User: How does a small binder grip a site where greasy phenylalanines sit on a helix among charged side chains? The target is a 2'-5' RNA ligase from Lentisphaerota.

Target sequence: MEELIESPAYIVLDIPSPMAEWIKLVRQRFDEERSRLPAEITLTGSCGTGLISKGQSLREISALLDEAVKKIEPFSAEFGDVQRFENTDIYFLDVKDPEPFRNAHRIISESGIRFEPSPYPYRPHCTLKLRKPPKSVEEFFELFFLQAPKEPFTLNLLSVYSLPGPDSCELLYKSELGRS

Starting minibinder: VEELAELFEAFKNTGDWQDTLNKAASYYRQFIRSGSPPEELFKELLKFLDEIYKIDPSFLFPSSSSDSRPRI

The predicted pose of the binder on its target:
């Protein structure tokens, strides 16, 4: 019996060490419930292109991703400022140059995998805090005025994560970008 | 400080609170990058934010209407 995608599944670019550890420390300070989730910049499942449509074969999705990642070269990225989506309690790091992310997003969206629609335009970002507001004006200041490390980091790994429940995160697929 | 007062005045004219917060944050980050000890600016920024909170807490802590964003 073939494994099918039945839970919310996201396609992401993994943030490397040591930046990944910095992200997890920030989450531990400001959104501890999510500090154990992967440090990543999402390609599909949030804005732009939605979740992988349920009922698709993991084997077939993996084969499509094996071909798609060959078309995406590894690239260097830098974080921008902390932002907040308007009228939300969602705080995130922007990226300085979104174009390589938009290119990767387009290639994955056009890979042959079926996706649910998303009502939001694609904006590459790394989430720091979700759904709960800061506890005080001082915590708001600490988070919103936070300065990310300036060091560039290389994005060279693509993963698929499944989140079947609020405390569950499962790795379904991982591959290097640009591999032939 | 005078830069924060100008930002607050601009907010009164525009009503764009998100833009005001972003500019204040940018100003603060530039100041600390310069290596200057920011103790006085830090105190003024907290005072500025506290005044905003007293006027309308939703400027800093909007109502929780964000429910469909991804979990990652």
């Amino acid at each position: 019996m073939e494994e099918l995608i039945e839970s919310p599944a996201y396609i992401v670019l993994d943030i490397p060490s040591p930046m990944a550890e910095w992200i997890k420390l920030v989450r531990q300070r400001f959104d501890e419930e999510r500090s154990r989730l992967p440090a990543e910049i999402t390609l599909t499942g949030s804005c732009g292109t939605g979740l992988i449509s349920k009922g698709q074969s993991l084997r077939e999705i993996s084969a499509l991703l094996d071909e798609a990642v060959k078309k995406i070269e590894p690239f260097s990225a830098e974080f921008g400022d902390v932002q907040r989506f308007e009228n939300t309690d969602i705080y995130f790091l922007d990226v300085k140059d979104p174009e390589p992310f938009r290119n990767a997003h387009r290639i994955i969206s056009e890979s042959g995998i079926r996706f649910e629609p998303s009502p939001y335009p694609y904006r590459p970002h790394c989430t720091l805090k979700l759904r709960k507001p800061p506890k005080s004006v001082e915590e708001f200041f600490e988070l919103f005025f936070l300065q990310a490390p300036k060091e560039p980091f290389t994005l060279n790994l693509l993963s698929v994560y499944s989140l079947p429940g609020p405390d569950s995160c499962e790795l379904l697929y991982k591959s290097e970008l640009g591999r032939s | 400080v005078e830069e924060l007062a100008e930002l607050f005045e601009a907010f009164k004219n525009t009503g764009d609170w998100q833009d005001t917060l972003n500019k204040a944050a940018s100003y603060y980050r530039q100041f600390i990058r310069s290596g200057s000890p920011p103790e006085e600016l830090f105190k003024e920024l907290l005072k500025f934010l506290d005044e905003i909170y007293k006027i309308d807490p939703s400027f800093l802590f909007p109502s929780s209407s964000s429910d469909s964003r991804p979990r990652i």

Model: It has to cover the rings while accommodating the charges. At the start, binder helices 2 and 3 meet target F140, F141, F144 and F145, and a tail loop reaches toward target Y120 and Y10. All structures and outcomes here are computed, not measured.

User: What does L21Y+E51K+R69S do to the binder?

Model: It is predicted to be very harmful. Binder L21 originally rests against target F140 and F144, and R69 against target F85, I90 and Y120, while E51 has no lasting contact. The mutant has no reliable bound model, leaving the cause unclear.

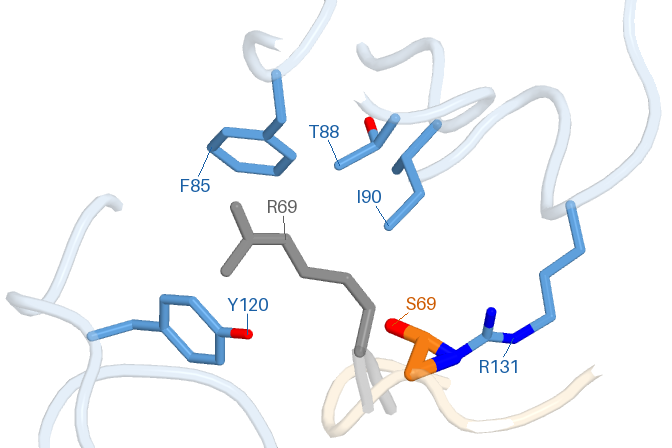
R69S near target F85, I90 and Y120, with the old side chain gray, the new one orange and target residues blue. Only one of the repeated predictions is pictured each time, with dashes for its possible hydrogen bonds; only those that persist from model to model count as bonds in the text.

User: And Y28M+R29P+L45F?

Model: This too is predicted to be very harmful, with no dependable placement. Binder Y28 and L45 normally cover target F141 and F145, and R29 pairs with target D81. Proline may disrupt helix 2, but its effect is not isolated.

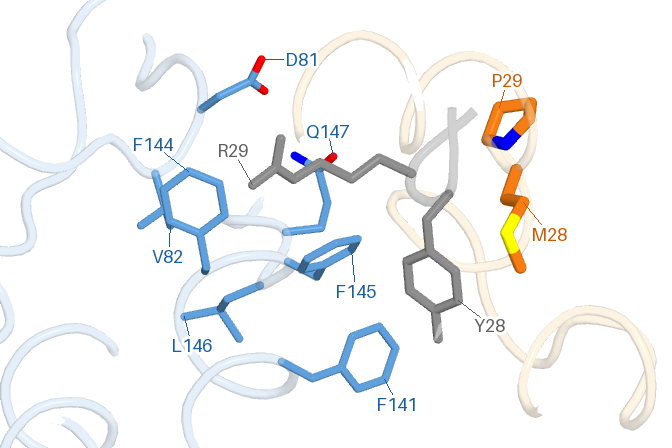
R29P and Y28M, overlaid on the earlier pose, near target D81, F141 and F145.

User: What about R33Y+L46I+I72Q?

Model: The mutant is predicted to be helpful and becomes the working design. Binder Y33 leans on target K150, where arginine only grazes Q147, and I46 keeps target E138 and F141. At the binder's tip, Q72 trades isoleucine's packing for light contacts with a largely polar patch, including target T42, S46 and H125, which may suit an amide. No single swap can take the credit.

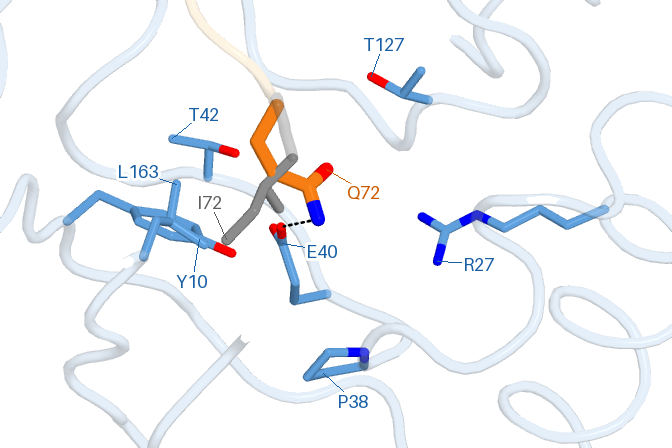
I72Q among target Y10, E40, T42 and L163.

User: How does L21N+P62R+D67A fare?

Model: It is predicted to be severely harmful, and its binding position is uncertain. Asparagine puts a polar group at binder 21, facing the target's rings, while arginine replaces a tail proline lying against positively charged target R84. Either could hurt. Binder D67 only brushes the target beforehand.

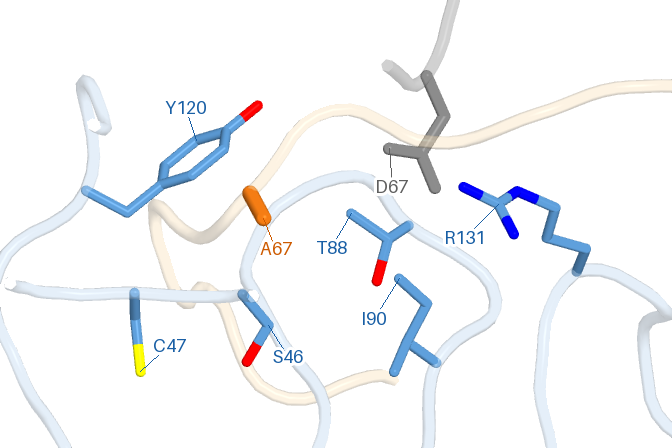
D67A, overlaid on the earlier pose, near target I90 and R131.

User: What happens with A25K+F42R+F59L?

Model: These swaps are predicted to be helpful together, and all carry forward. Binder K25 keeps alanine's contacts with target F144 and F145, reaches target D81 and hydrogen-bonds to the target V82 backbone. Binder R42 still touches target F141 and adds a salt bridge to E142. Both plausibly offer carbon to the rings and charge to the acidic rim. Binder L59 retains a backbone bond to target R84, although binder R29 loses its bonds to the target backbone.

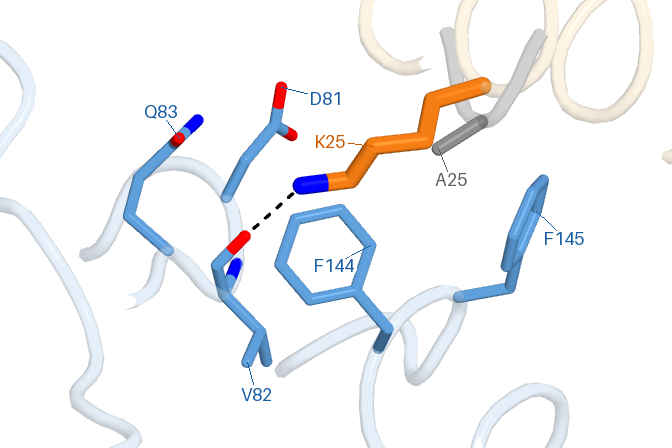
A25K beside target D81, V82, F144 and F145.

User: And D50K+F61N+R71P?

Model: That combination is predicted to be very harmful. In the working design, binder D50 grazes target V137, F61 lies on target P134, V137 and F140, and R71 now occupies the target F85, I90 and Y120 patch. With no trustworthy model of the mutant complex, the decisive loss is unknown.

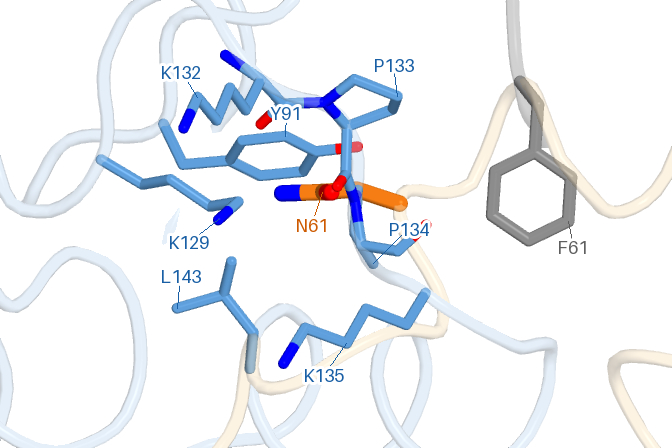
F61N, overlaid on the earlier pose, near target P133 and P134.

User: What of L21A+Y27F+I52V?

Model: It is predicted to be strongly harmful, with no settled binding mode. Of these binder residues, only L21 steadily touches the target, here at F144 and F145. Shortening it may uncover those rings, though the other swaps could disturb the binder's fold.

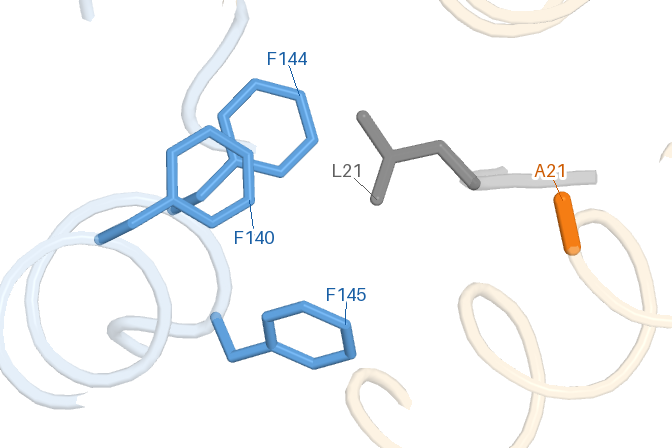
L21A, overlaid on the earlier pose, facing target F140, F144 and F145.

User: How about Y33A+F61N+R69K?

Model: This mutant is predicted to be helpful and takes over as the working design. Binder positions 33 and 61 give up their steady contacts, while K69 bonds through its backbone to target Y120. Elsewhere, binder W17 settles against target R84, F140 and F144, which may compensate. So F61N is tolerated in this company, despite appearing in a harmful set earlier.

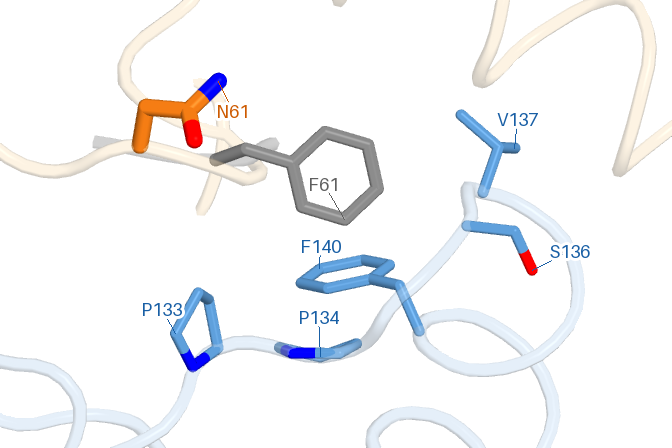
F61N near target P134, S136, V137 and F140.

User: What does Q18L+S63A+R71P do?

Model: It is predicted to be harmful. In helix 2, L18 loses glutamine's hydrogen bond to the target R84 backbone. In the tail, P71 touches target S46 instead of F85, I90 and Y120, while position 63 still skims target N87. Either loss could account for the result.

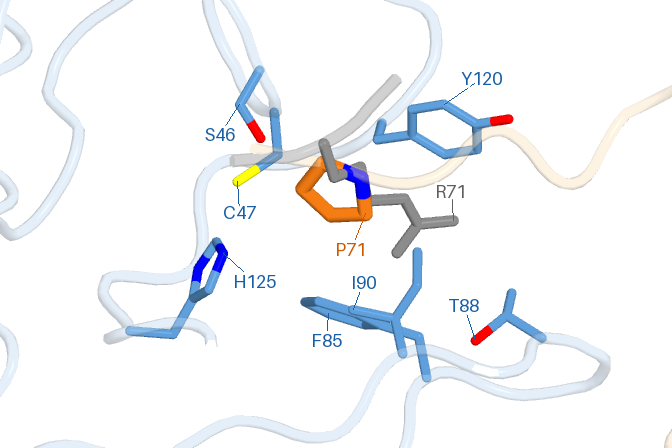
R71P near target S46, F85, I90 and Y120.

User: And L21A+S58F+D67K?

Model: The set is predicted to be very harmful. Binder A21 keeps target F144 but loses F140, F58 drops serine's backbone bond to target R84, and K67 finds no steady partner. Binder W17, Q18 and A24 also lose ring contacts, suggesting a looser fit along helix 2.

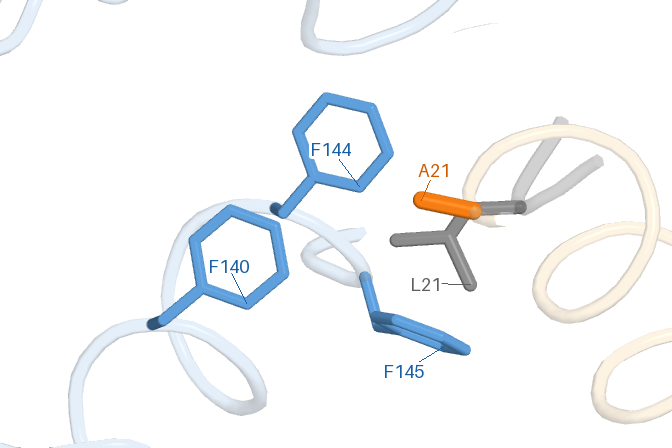
L21A beside target F140, F144 and F145.

User: What about L21I+R42M+R71P?

Model: It is predicted to be highly harmful, and cannot be placed with confidence. Methionine cannot form binder R42's salt bridges to target E138 and E142, and proline removes the tail's long arginine. Isoleucine stays greasy but branches nearer the backbone, perhaps fitting the rings less well.

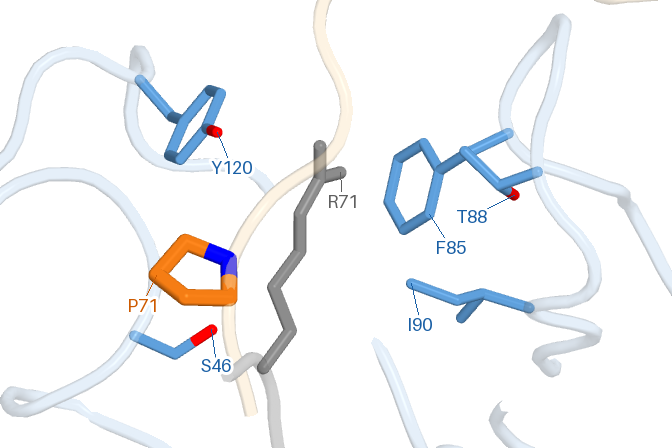
R71P with target F85, T88, I90 and Y120.

User: How does L21I+L49N+D50H compare?

Model: Against the working design, it is predicted to be very harmful, with no convincing bound arrangement. Binder L49 normally nestles against target V137, F140 and F141, with D50 also on V137. Burying asparagine there is probably costly, though the accompanying swaps may contribute.

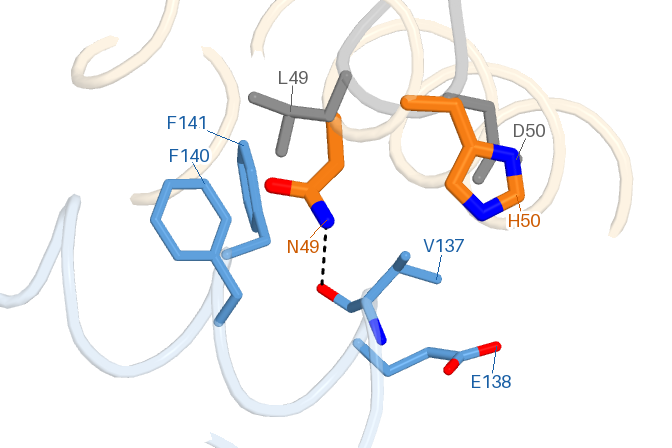
L49N and D50H near target V137, E138, F140 and F141.

User: And A24R+K25S+R42E?

Model: These are predicted to be very harmful together. The complex is uncertain, but the old contacts suggest reasons: arginine may crowd binder A24's spot against target F145, serine lacks K25's reach, and binder E42 would face the like charges of target E138 and E142.

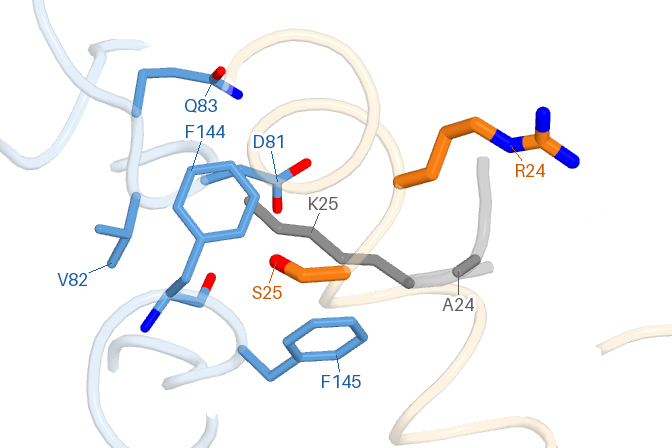
K25S and A24R, overlaid on the earlier pose, near target D81, F144 and F145.

User: What comes of Q18L+L45V+R71P?

Model: The mutant is predicted to be harmful. Binder V45 still meets target F141 and F145, but L18 lacks the bond to target R84, P71 leaves arginine's patch, and binder W17 loses target F140 and F144. Added contact between binder Q72 and target H125 apparently does not compensate.

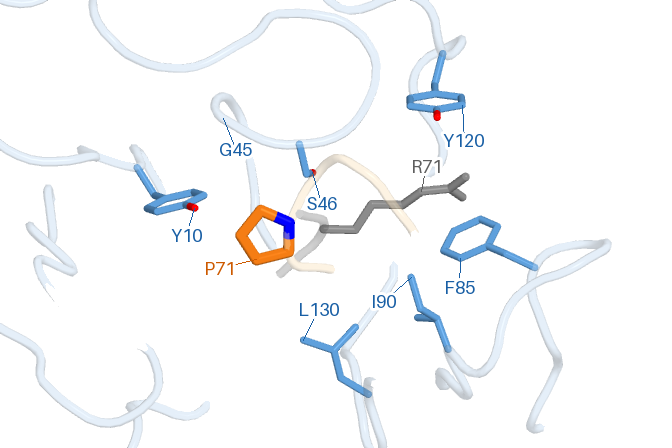
R71P among target Y10, F85, Y120 and L130.

User: And Y28M+I46L+L59E?

Model: It is predicted to be very harmful, leaving no reliable pose. Methionine removes binder Y28's ring from beside target F141 and F145, and glutamate brings charge where binder L59 touches target F140. I46L seems a less likely cause, since the starting leucine also contacts target E138 and F141.

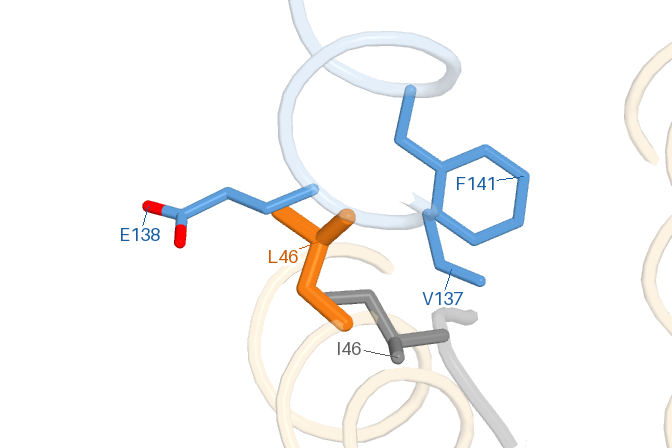
I46L beside target V137, E138 and F141.

User: Which design comes out best overall?

Model: The working design carrying A25K+F42R+L46I+F59L+F61N+R69K+I72Q, along with R33A by way of tyrosine. Together these swaps are predicted to be very helpful relative to the start, and the interface is modelled with confidence.

Final sequence: VEELAELFEAFKNTGDWQDTLNKAKSYYRQFIASGSPPEELRKELIKFLDEIYKIDPSLLNPSSSSDSKPRQ

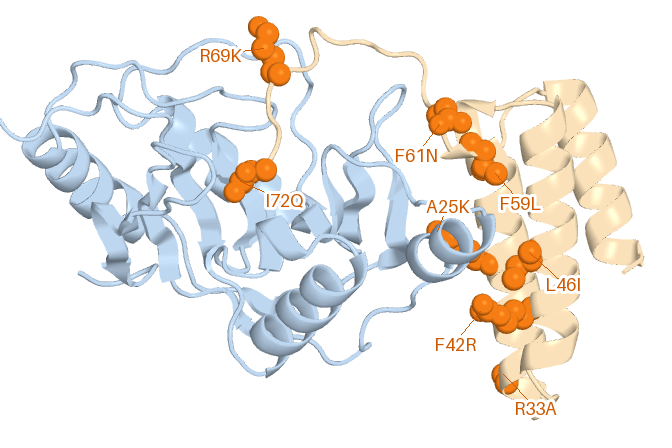
The final complex, with the target pale blue, the binder pale orange and side chains that differ from the start as orange spheres.

User: So what does this target want from a binder?

Model: The predictions favor a hydrophobic face over target F140, F141, F144 and F145: aromatic binder W17 and Y28, aliphatic L21, L45, I46, L49, L59 and L60, and a small A24. Around it, they favor long positive side chains, with binder K25 and R29 near target D81, and R42 near target E138 and E142. Binder Q18 and the backbone at 58 and 59 hydrogen-bond to target R84. In the tail, R71 lies across target F85, I90 and Y120, followed by a polar Q72.

Because the swaps come in groups, individual preferences remain inferences. The predictions argue against replacing binder L21, putting polar groups in the greasy center, placing an acid at 42, losing the amide at 18, and introducing proline at 29 or 71.